Target, a bacterial HEPN domain-containing protein: MFEELKKQIDAIDGLRDQTAVSGGFARWRKQTEETLKSLYGDESAEVREFTSIYYTPLFLSCRMGDEAFDEAYRNGLEEARTLLSAIVEKVKRRS

Starting design, a 94-residue minibinder: SEEEIEKFKRYLKKAAEIIINFLMKKVVPKDKEAREILDEILRAVARKDINEMLIDLHKLRKVNKELFDKLVEAIMMMARGNANPEYFFKILSQ

Modelled complex:
Amino acid sequence: MFEELKKQIDAIDGLRDQTAVSGGFARWRKQTEETLKSLYGDESAEVREFTSIYYTPLFLSCRMGDEAFDEAYRNGLEEARTLLSAIVEKVKRRS
Amino acid sequence: SEEEIEKFKRYLKKAAEIIINFLMKKVVPKDKEAREILDEILRAVARKDINEMLIDLHKLRKVNKELFDKLVEAIMMMARGNANPEYFFKILSQ
């Protein structure tokens, strides 16, 4: 249950060297979403917040280099780490 | 503002659908992988799943940067209020 969510948080460091289009990232994002749906329901705030994280630049330009895509991906992973860590901490503080 | 960002996202979705359908007609005989990605983008647009649309655009860039550049340029021209479809077709035909 929350053990699975902790595994998803722990996996983030290994994803940083990948990209938003990698199979590893796609599996991680899908698994994390499914874990949150199982815990909180499909329409929960937790699922909405997670699925709202962007891993690509929002304002695209034909002059963009790979650096802009790498930066957006890593920012998205950090947003995910922050969100998922906060969820785990909130659960830990409840008896 | 958040309202202007949401208006921009809606406009991008509509523009992308029109442009992607045109591109699919142009690429079908030449680049099957790019066609499959354009098809995925269309489905993401239909579901209004902008996150998946952006990821699929990133995929297109990896596979066919020339098409990605043409698609992005056409969308940005439409986003600036340029509603001349003939101009977009000319860009996309290059």
């Amino acid at each position: 249950m929350f053990e699975e969510l902790k595994k998803q948080i722990d996996a983030i460091d290994g994803l940083r060297d990948q990209t938003a289009v990698s199979g590893g990232f796609a599996r991680w994002r899908k698994q994390t979403e499914e874990t949150l749906k199982s815990l909180y329901g499909d329409e929960s705030a937790e699922v909405r917040e997670f699925t709202s994280i962007y891993y690509t630049p929002l304002f695209l330009s034909c002059r963009m280099g790979d650096e802009a895509f790498d930066e957006a991906y890593r920012n998205g992973l950090e947003e995910a780490r922050t969100l998922l860590s906060a969820i785990v901490e909130k659960v830990k503080r409840r008896s | 503002s958040e309202e202007e960002i949401e208006k921009f996202k809606r406009y991008l979705k509509k523009a992308a659908e029109i442009i992607i359908n045109f591109l699919m007609k142009k690429v079908v005989p030449k680049d099957k992988e790019a066609r499959e990605i354009l098809d995925e983008i269309l489905r993401a647009v239909a579901r209004k799943d902008i996150n998946e649309m952006l990821i699929d655009l990133h995929k297109l860039r990896k596979v066919n940067k020339e098409l990605f550049d043409k698609l992005v340029e056409a969308i940005m021209m439409m986003a600036r209020g340029n509603a001349n479809p003939e101009y977009f077709f000319k860009i996309l035909s290059q």

The site centres on a largely hydrophobic target loop running from I53 to C62, flanked by A20, V21, R29, D66 and F69. The binder meets it mainly with helix 3, supported by helices 1 and 4. All structures and binding outcomes here are computed, not measured.

The predicted verdict on D69A, in binder helix 4, is improved binding. Both side chains touch target C62, and binder K9 and L54 now also reach target L58. Removing a charge beside a weakly polar cysteine plausibly helps the surfaces settle together. This variant becomes the current lead.

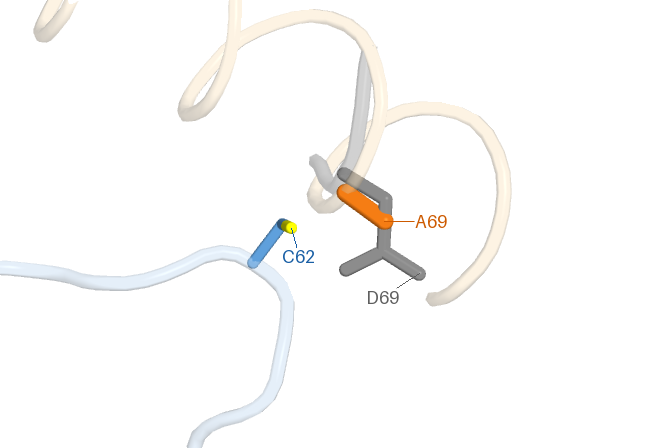
D69A beside target C62, with the old side chain gray, the new one orange and target residues blue. Only one of the repeated predictions is pictured each time, with dashes for its possible hydrogen bonds; only those that persist from model to model count as bonds in the text.

With I50L, in helix 3, the binder is expected to bind more tightly. Leucine lies against target Y54 as isoleucine did, while binder K9 loses its hydrogen bond to that tyrosine. The contacts do not explain the gain, although leucine generally suits a helix better. I50L is carried forward.

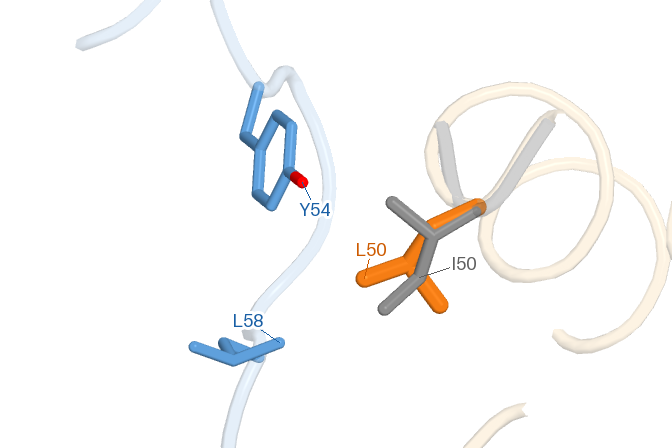
I50L with target Y54 and L58.

Predicted binding after V72I, in helix 4, deteriorates sharply. Isoleucine keeps valine's contacts with target L60 and S61 and adds C62, but binder F68 loses target F69 and binder M76 loses target L60. The extra methyl group may crowd a close fit and displace its neighbours. V72 stays.

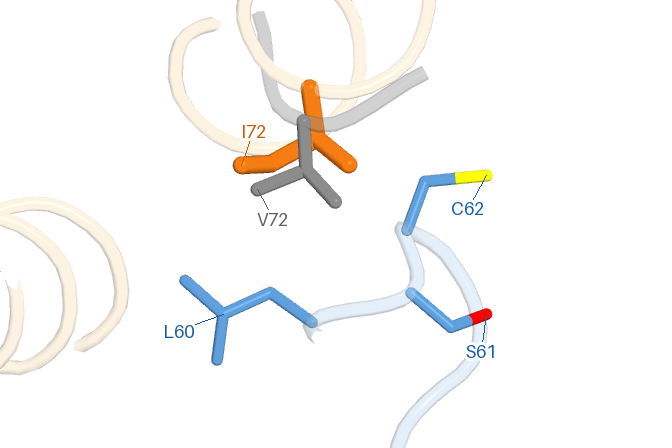
V72I with target L60, S61 and C62.

Modelled binding strength for F8Y/K9M/N51Y/H58F is far lower than for the current lead. In helix 1, binder residues 8 and 9 largely release target Y54, L58 and F59. In helix 3, the new tyrosine exchanges asparagine's hydrogen bonds to the target backbone for one to R29, which loses its salt bridge with binder E52. The phenylalanine at 58 adds target A20 and T56. No single replacement can be blamed, and none is kept.

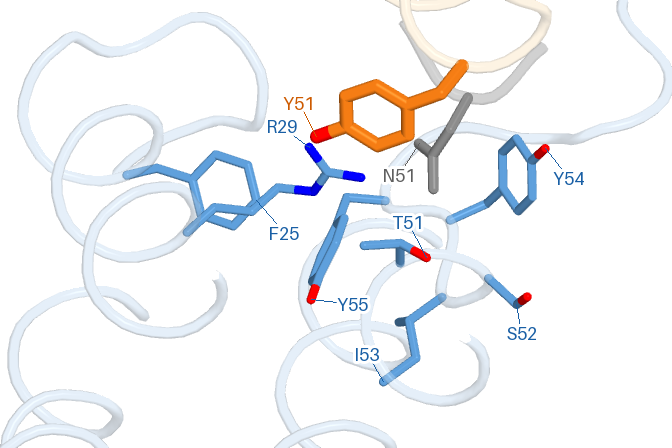
N51Y with target R29 and the stretch from T51 to Y55.

Once K9F/L54S/I55L/A69V is made, the predicted interaction is severely undermined, and the binder has no reliable placement. The replacements span helices 1, 3 and 4, at positions that touched target Y54, T56, L58, A20 and C62. Putting a small polar serine in place of the central binder L54 is a plausible cause, but it is not isolated.

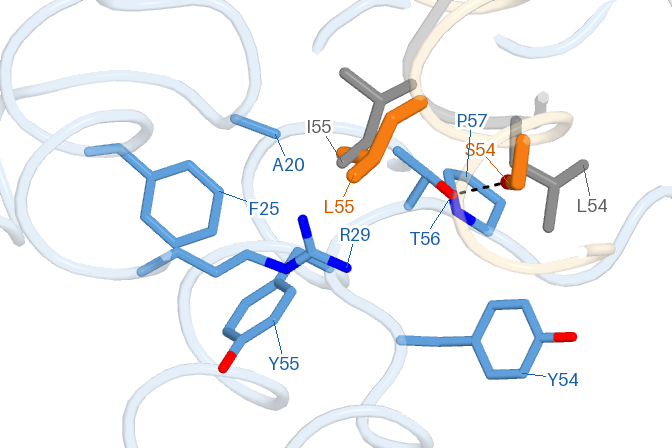
L54S and I55L with target A20, R29 and Y54 to P57.

The computed verdict on R61I, in helix 3, is greatly reduced binding, again without a dependable model of the complex. The arginine formed a salt bridge with target D66, hydrogen-bonded to the backbone of M64 and lay against F69. Isoleucine cannot make those polar links, and its short, β-branched shape may fill the space poorly.

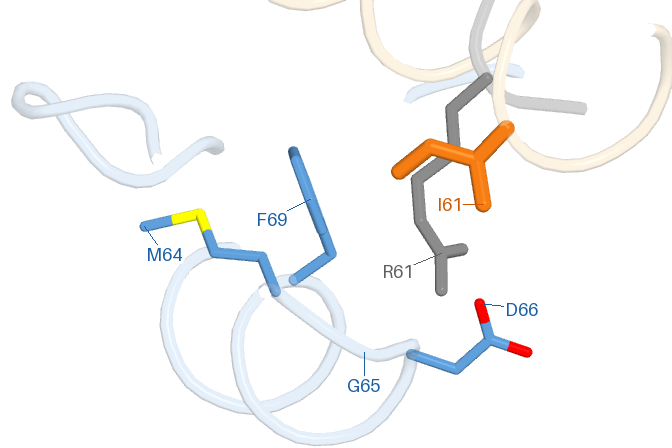
R61I with target M64, G65, D66 and F69.

With N51D, in helix 3, the binder is expected to bind much less tightly. Aspartate stays against target Y54 and gains a salt bridge with R29, but loses the hydrogen bonds to the backbone of target T51 and I53. In this setting, a carboxylate probably sits poorly near backbone carbonyls, to which it cannot donate hydrogen bonds.

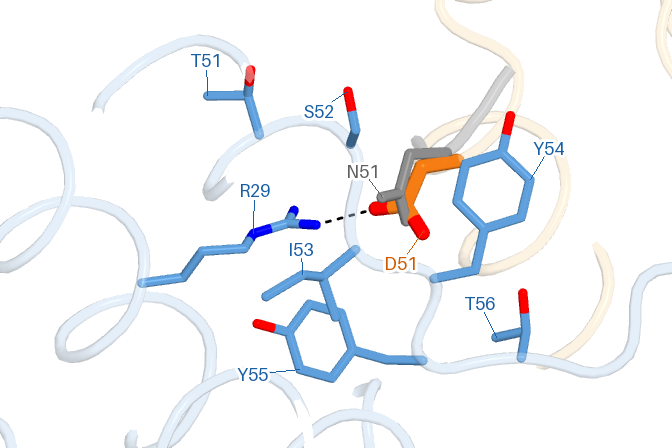
N51D with target R29 and T51 to T56.

Predicted binding after F8M/N51D/R61L/R80Q remains comparable. Here binder D51 supplements its salt bridge to target R29 with hydrogen bonds to the Y55 and T56 backbone and the T56 side chain. Binder L61 rests against target G65, D66 and F69, and binder H58 hydrogen-bonds to D66. Meanwhile binder M8 only grazes target L58, Q80 in helix 4 loses a faint contact with target F59, and binder E52 loses its salt bridge. The cost of N51D evidently depends on its surroundings, and arginine at 61 appears replaceable. The current lead stands.

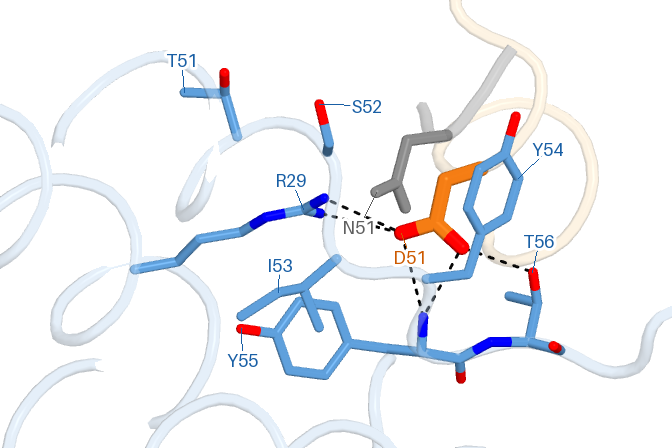
N51D in the combined variant, with target R29 and T51 to T56.

Binding strength for the F68W variant is predicted to be higher than for the current lead. The tryptophan, in helix 4, keeps phenylalanine's contact with target F69 and extends to C62. That cysteine also gains binder V72 while losing binder A69. The larger ring likely covers this hydrophobic patch more fully, and F68W joins the lead.

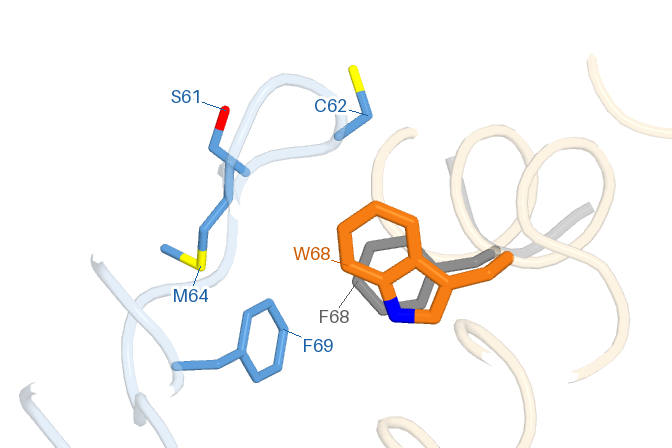
F68W with target S61, C62, M64 and F69.

Once N21D is made, the modelled interaction is preserved. Neither side chain at this helix 1 position touches the target consistently, which probably explains why the added charge matters little. The replacement is not retained.

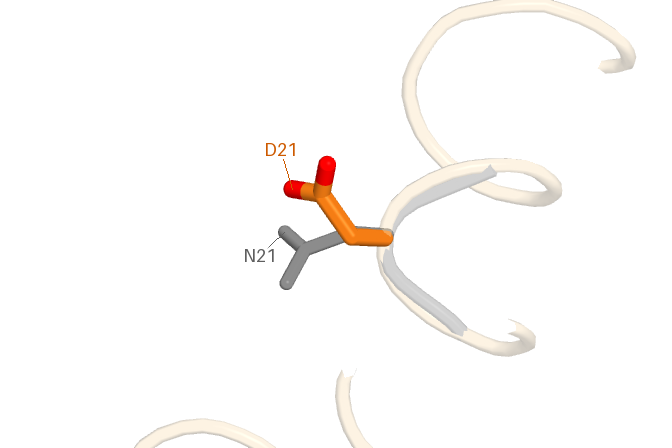
N21D, with no target residue near enough to be drawn.

The predicted verdict on L12S, also in helix 1, is reduced binding. Leucine only brushes target L58, and serine loses even that, while binder L54 gains target L60. So faint a contact hardly explains the decline. The leucine may instead support the binder's own helical packing.

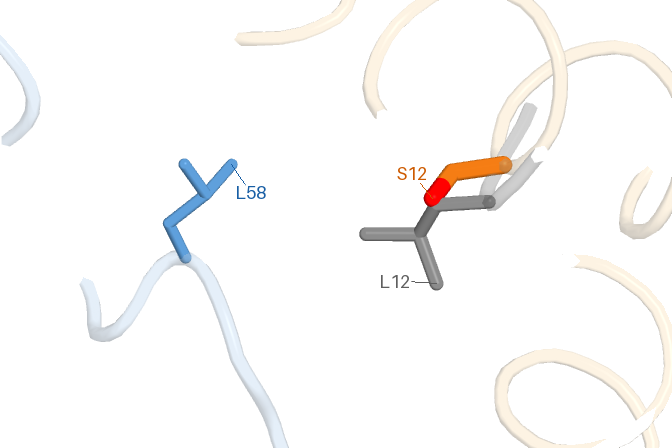
L12S with target L58.

With L12A, the binder is expected to bind far less tightly. The contacts change just as they do with serine, so they do not explain the larger penalty. Since nonpolar alanine also falls short, the position probably needs leucine's bulk, and L12 stays.

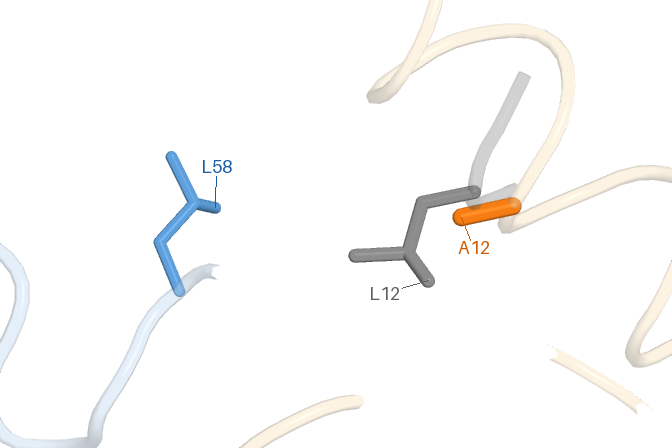
L12A with target L58.

Computed binding after H58F, in helix 3, remains comparable. Phenylalanine keeps histidine's contacts with target V21 and F69 and adds T56. One flat ring seems to serve about as well as the other, and the lead keeps histidine.

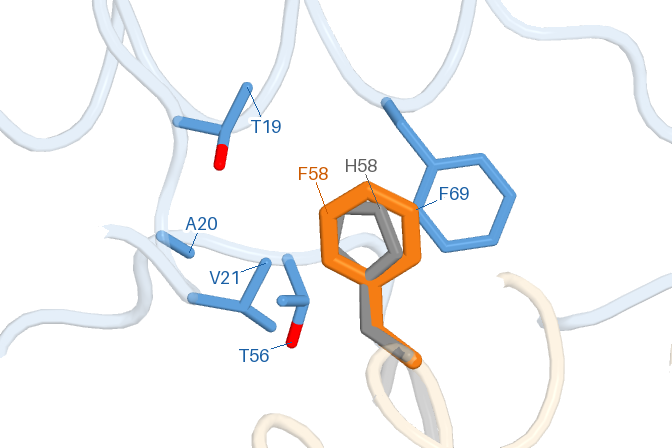
H58F with target V21, T56 and F69.

Predicted binding strength for H58I is lower than for the current lead. Isoleucine touches the same target residues as phenylalanine, and binder L54 and I55 gain contacts. However, binder R61 loses its hydrogen bond to the target M64 backbone, and binder V72 loses target C62. Shape appears to matter more than hydrophobicity here, with a ring fitting better than a branched chain.

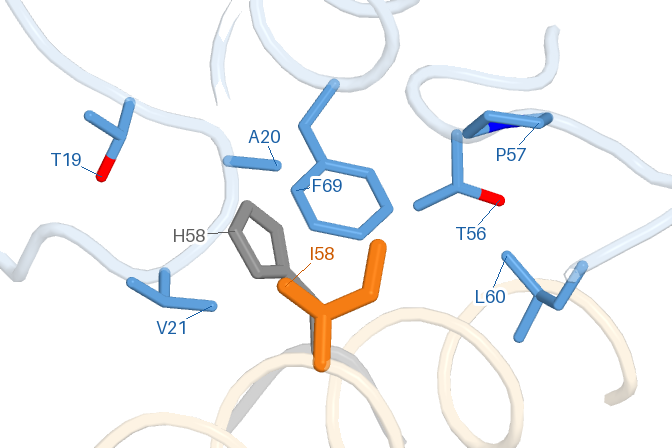
H58I with target V21, T56, L60 and F69.

Once L54A/I55L/E73K/R80M is made, the modelled interaction is badly undermined. In helix 3, alanine only skims target Y54 and T56 where leucine engaged Y54 and L58, and residue 55 remains marginal. In helix 4, residue 73 loosens from target C62 and residue 80 loses its faint contacts. Binder F8 and K9 also release target L58, F59 and Y54. Shrinking binder L54 again accompanies a large loss, though the other replacements may contribute.

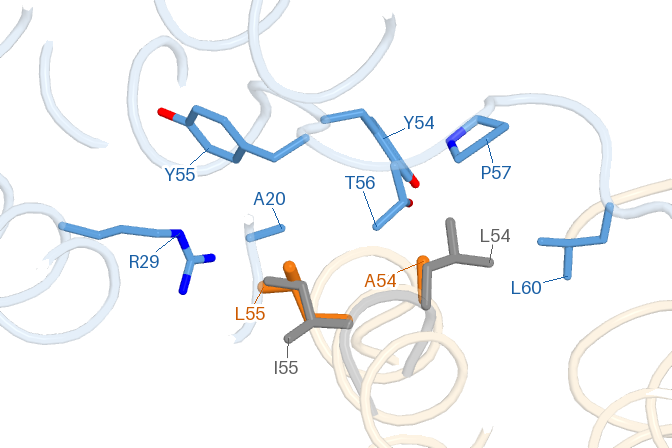
L54A and I55L with target A20, R29, Y54 to P57 and L60.

The predicted verdict on I55E, in helix 3, is greatly reduced binding. Isoleucine lightly touches target A20, V21, R29 and T56. Glutamate forms a salt bridge with R29, but binder E52 loses its own. The variant thus appears only to swap one ion pair for another while placing a charge beside nonpolar surface.

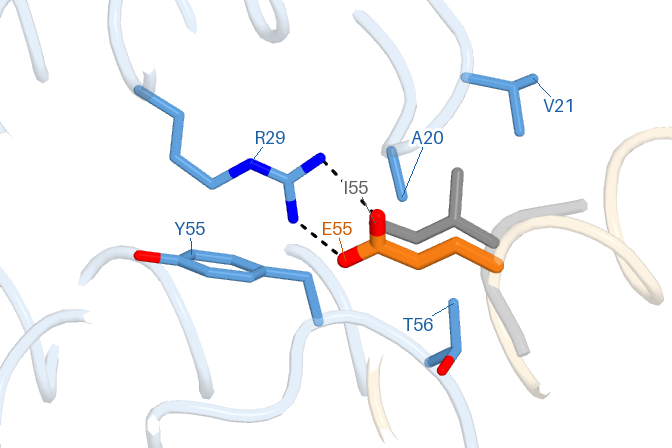
I55E with target A20, V21, R29 and T56.

With K9E/E52D/I55V/W68E, the binder is expected to bind much less tightly, and no credible docked arrangement emerges. Glutamates replace side chains in helices 1 and 4 that lay against target Y54, L58, C62 and F69. In helix 3, the partner of target R29 and the marginal residue 55 are both shortened. Acid on hydrophobic surfaces is a likely liability, but the effects cannot be separated.

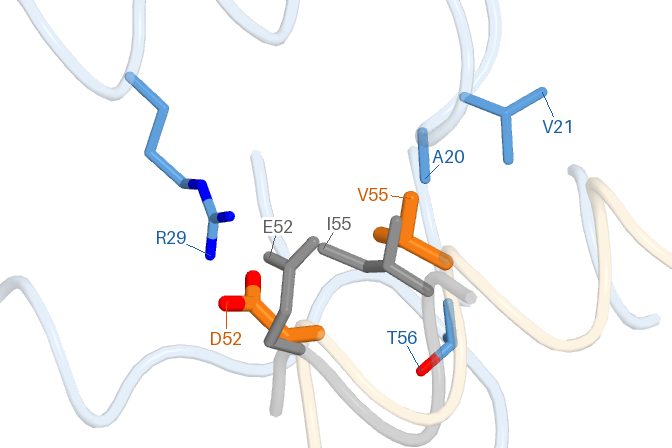
I55V and E52D near target A20, V21, R29 and T56, with the variant superimposed on the earlier design's pose.

Predicted binding after Y11N/N51P/R61Y/L67I improves. Proline, early in helix 3, replaces asparagine's backbone hydrogen bonds with close packing against target S52, I53 and Y54. The tyrosine at 61 gives up arginine's salt bridge and M64 hydrogen bond, but lies against target G65 and F69 and hydrogen-bonds to both the backbone and side chain of D66. Binder K62 now supplies a salt bridge to D66, binder W68 reaches target M64, and binder I55 settles against target A20. Residue 11 in helix 1 and residue 67 in helix 4 stay clear of the target. The replacements at 51 and 61 are the likelier contributors, but neither is tested alone. All four are kept.

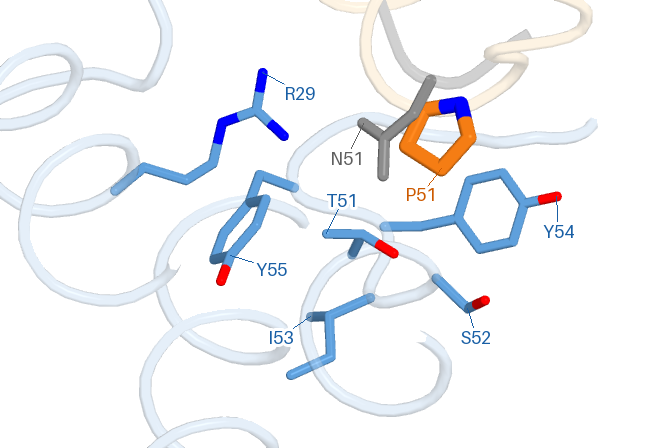
N51P with target R29 and T51 to Y55.

The best design overall carries Y11N/I50L/N51P/R61Y/L67I/F68W/D69A. It is predicted to bind far better than the starting design, with a confidently modelled interface.

Final design: SEEEIEKFKRNLKKAAEIIINFLMKKVVPKDKEAREILDEILRAVARKDLPEMLIDLHKLYKVNKEIWAKLVEAIMMMARGNANPEYFFKILSQ

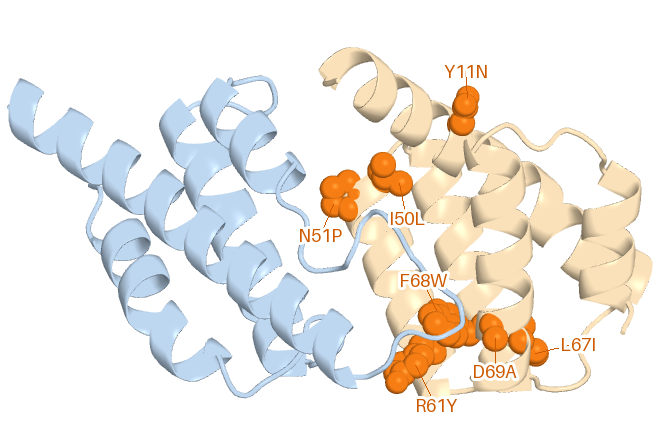
The final complex, with the target pale blue, the binder pale orange and side chains that differ from the start as orange spheres.

Against this target, the predictions favor close nonpolar coverage of the central loop, with polar links at its edges. Target Y54, L58 and F59 are covered by binder F8, K9, L50, P51 and L54, and target L60 by binder L57, V72 and M76. Binder position 54 appears to need a full-sized hydrophobic side chain, although that evidence comes from combined replacements. Around target V21, C62 and F69, the favored choices are a flat ring at binder position 58, tryptophan at 68, alanine over aspartate at 69 and valine over isoleucine at 72. At the edges, binder E52 pairs with target R29, and binder K62 with target D66. Tyrosine at binder position 61, which both packs and hydrogen-bonds, is favored in combination with proline at 51.

The predictions disfavor isoleucine at binder positions 58, 61 and 72, small residues at 12, glutamate at 55, and aspartate at 51 as a lone replacement. An added contact or salt bridge is no assurance of better predicted binding, particularly when neighbouring residues lose theirs.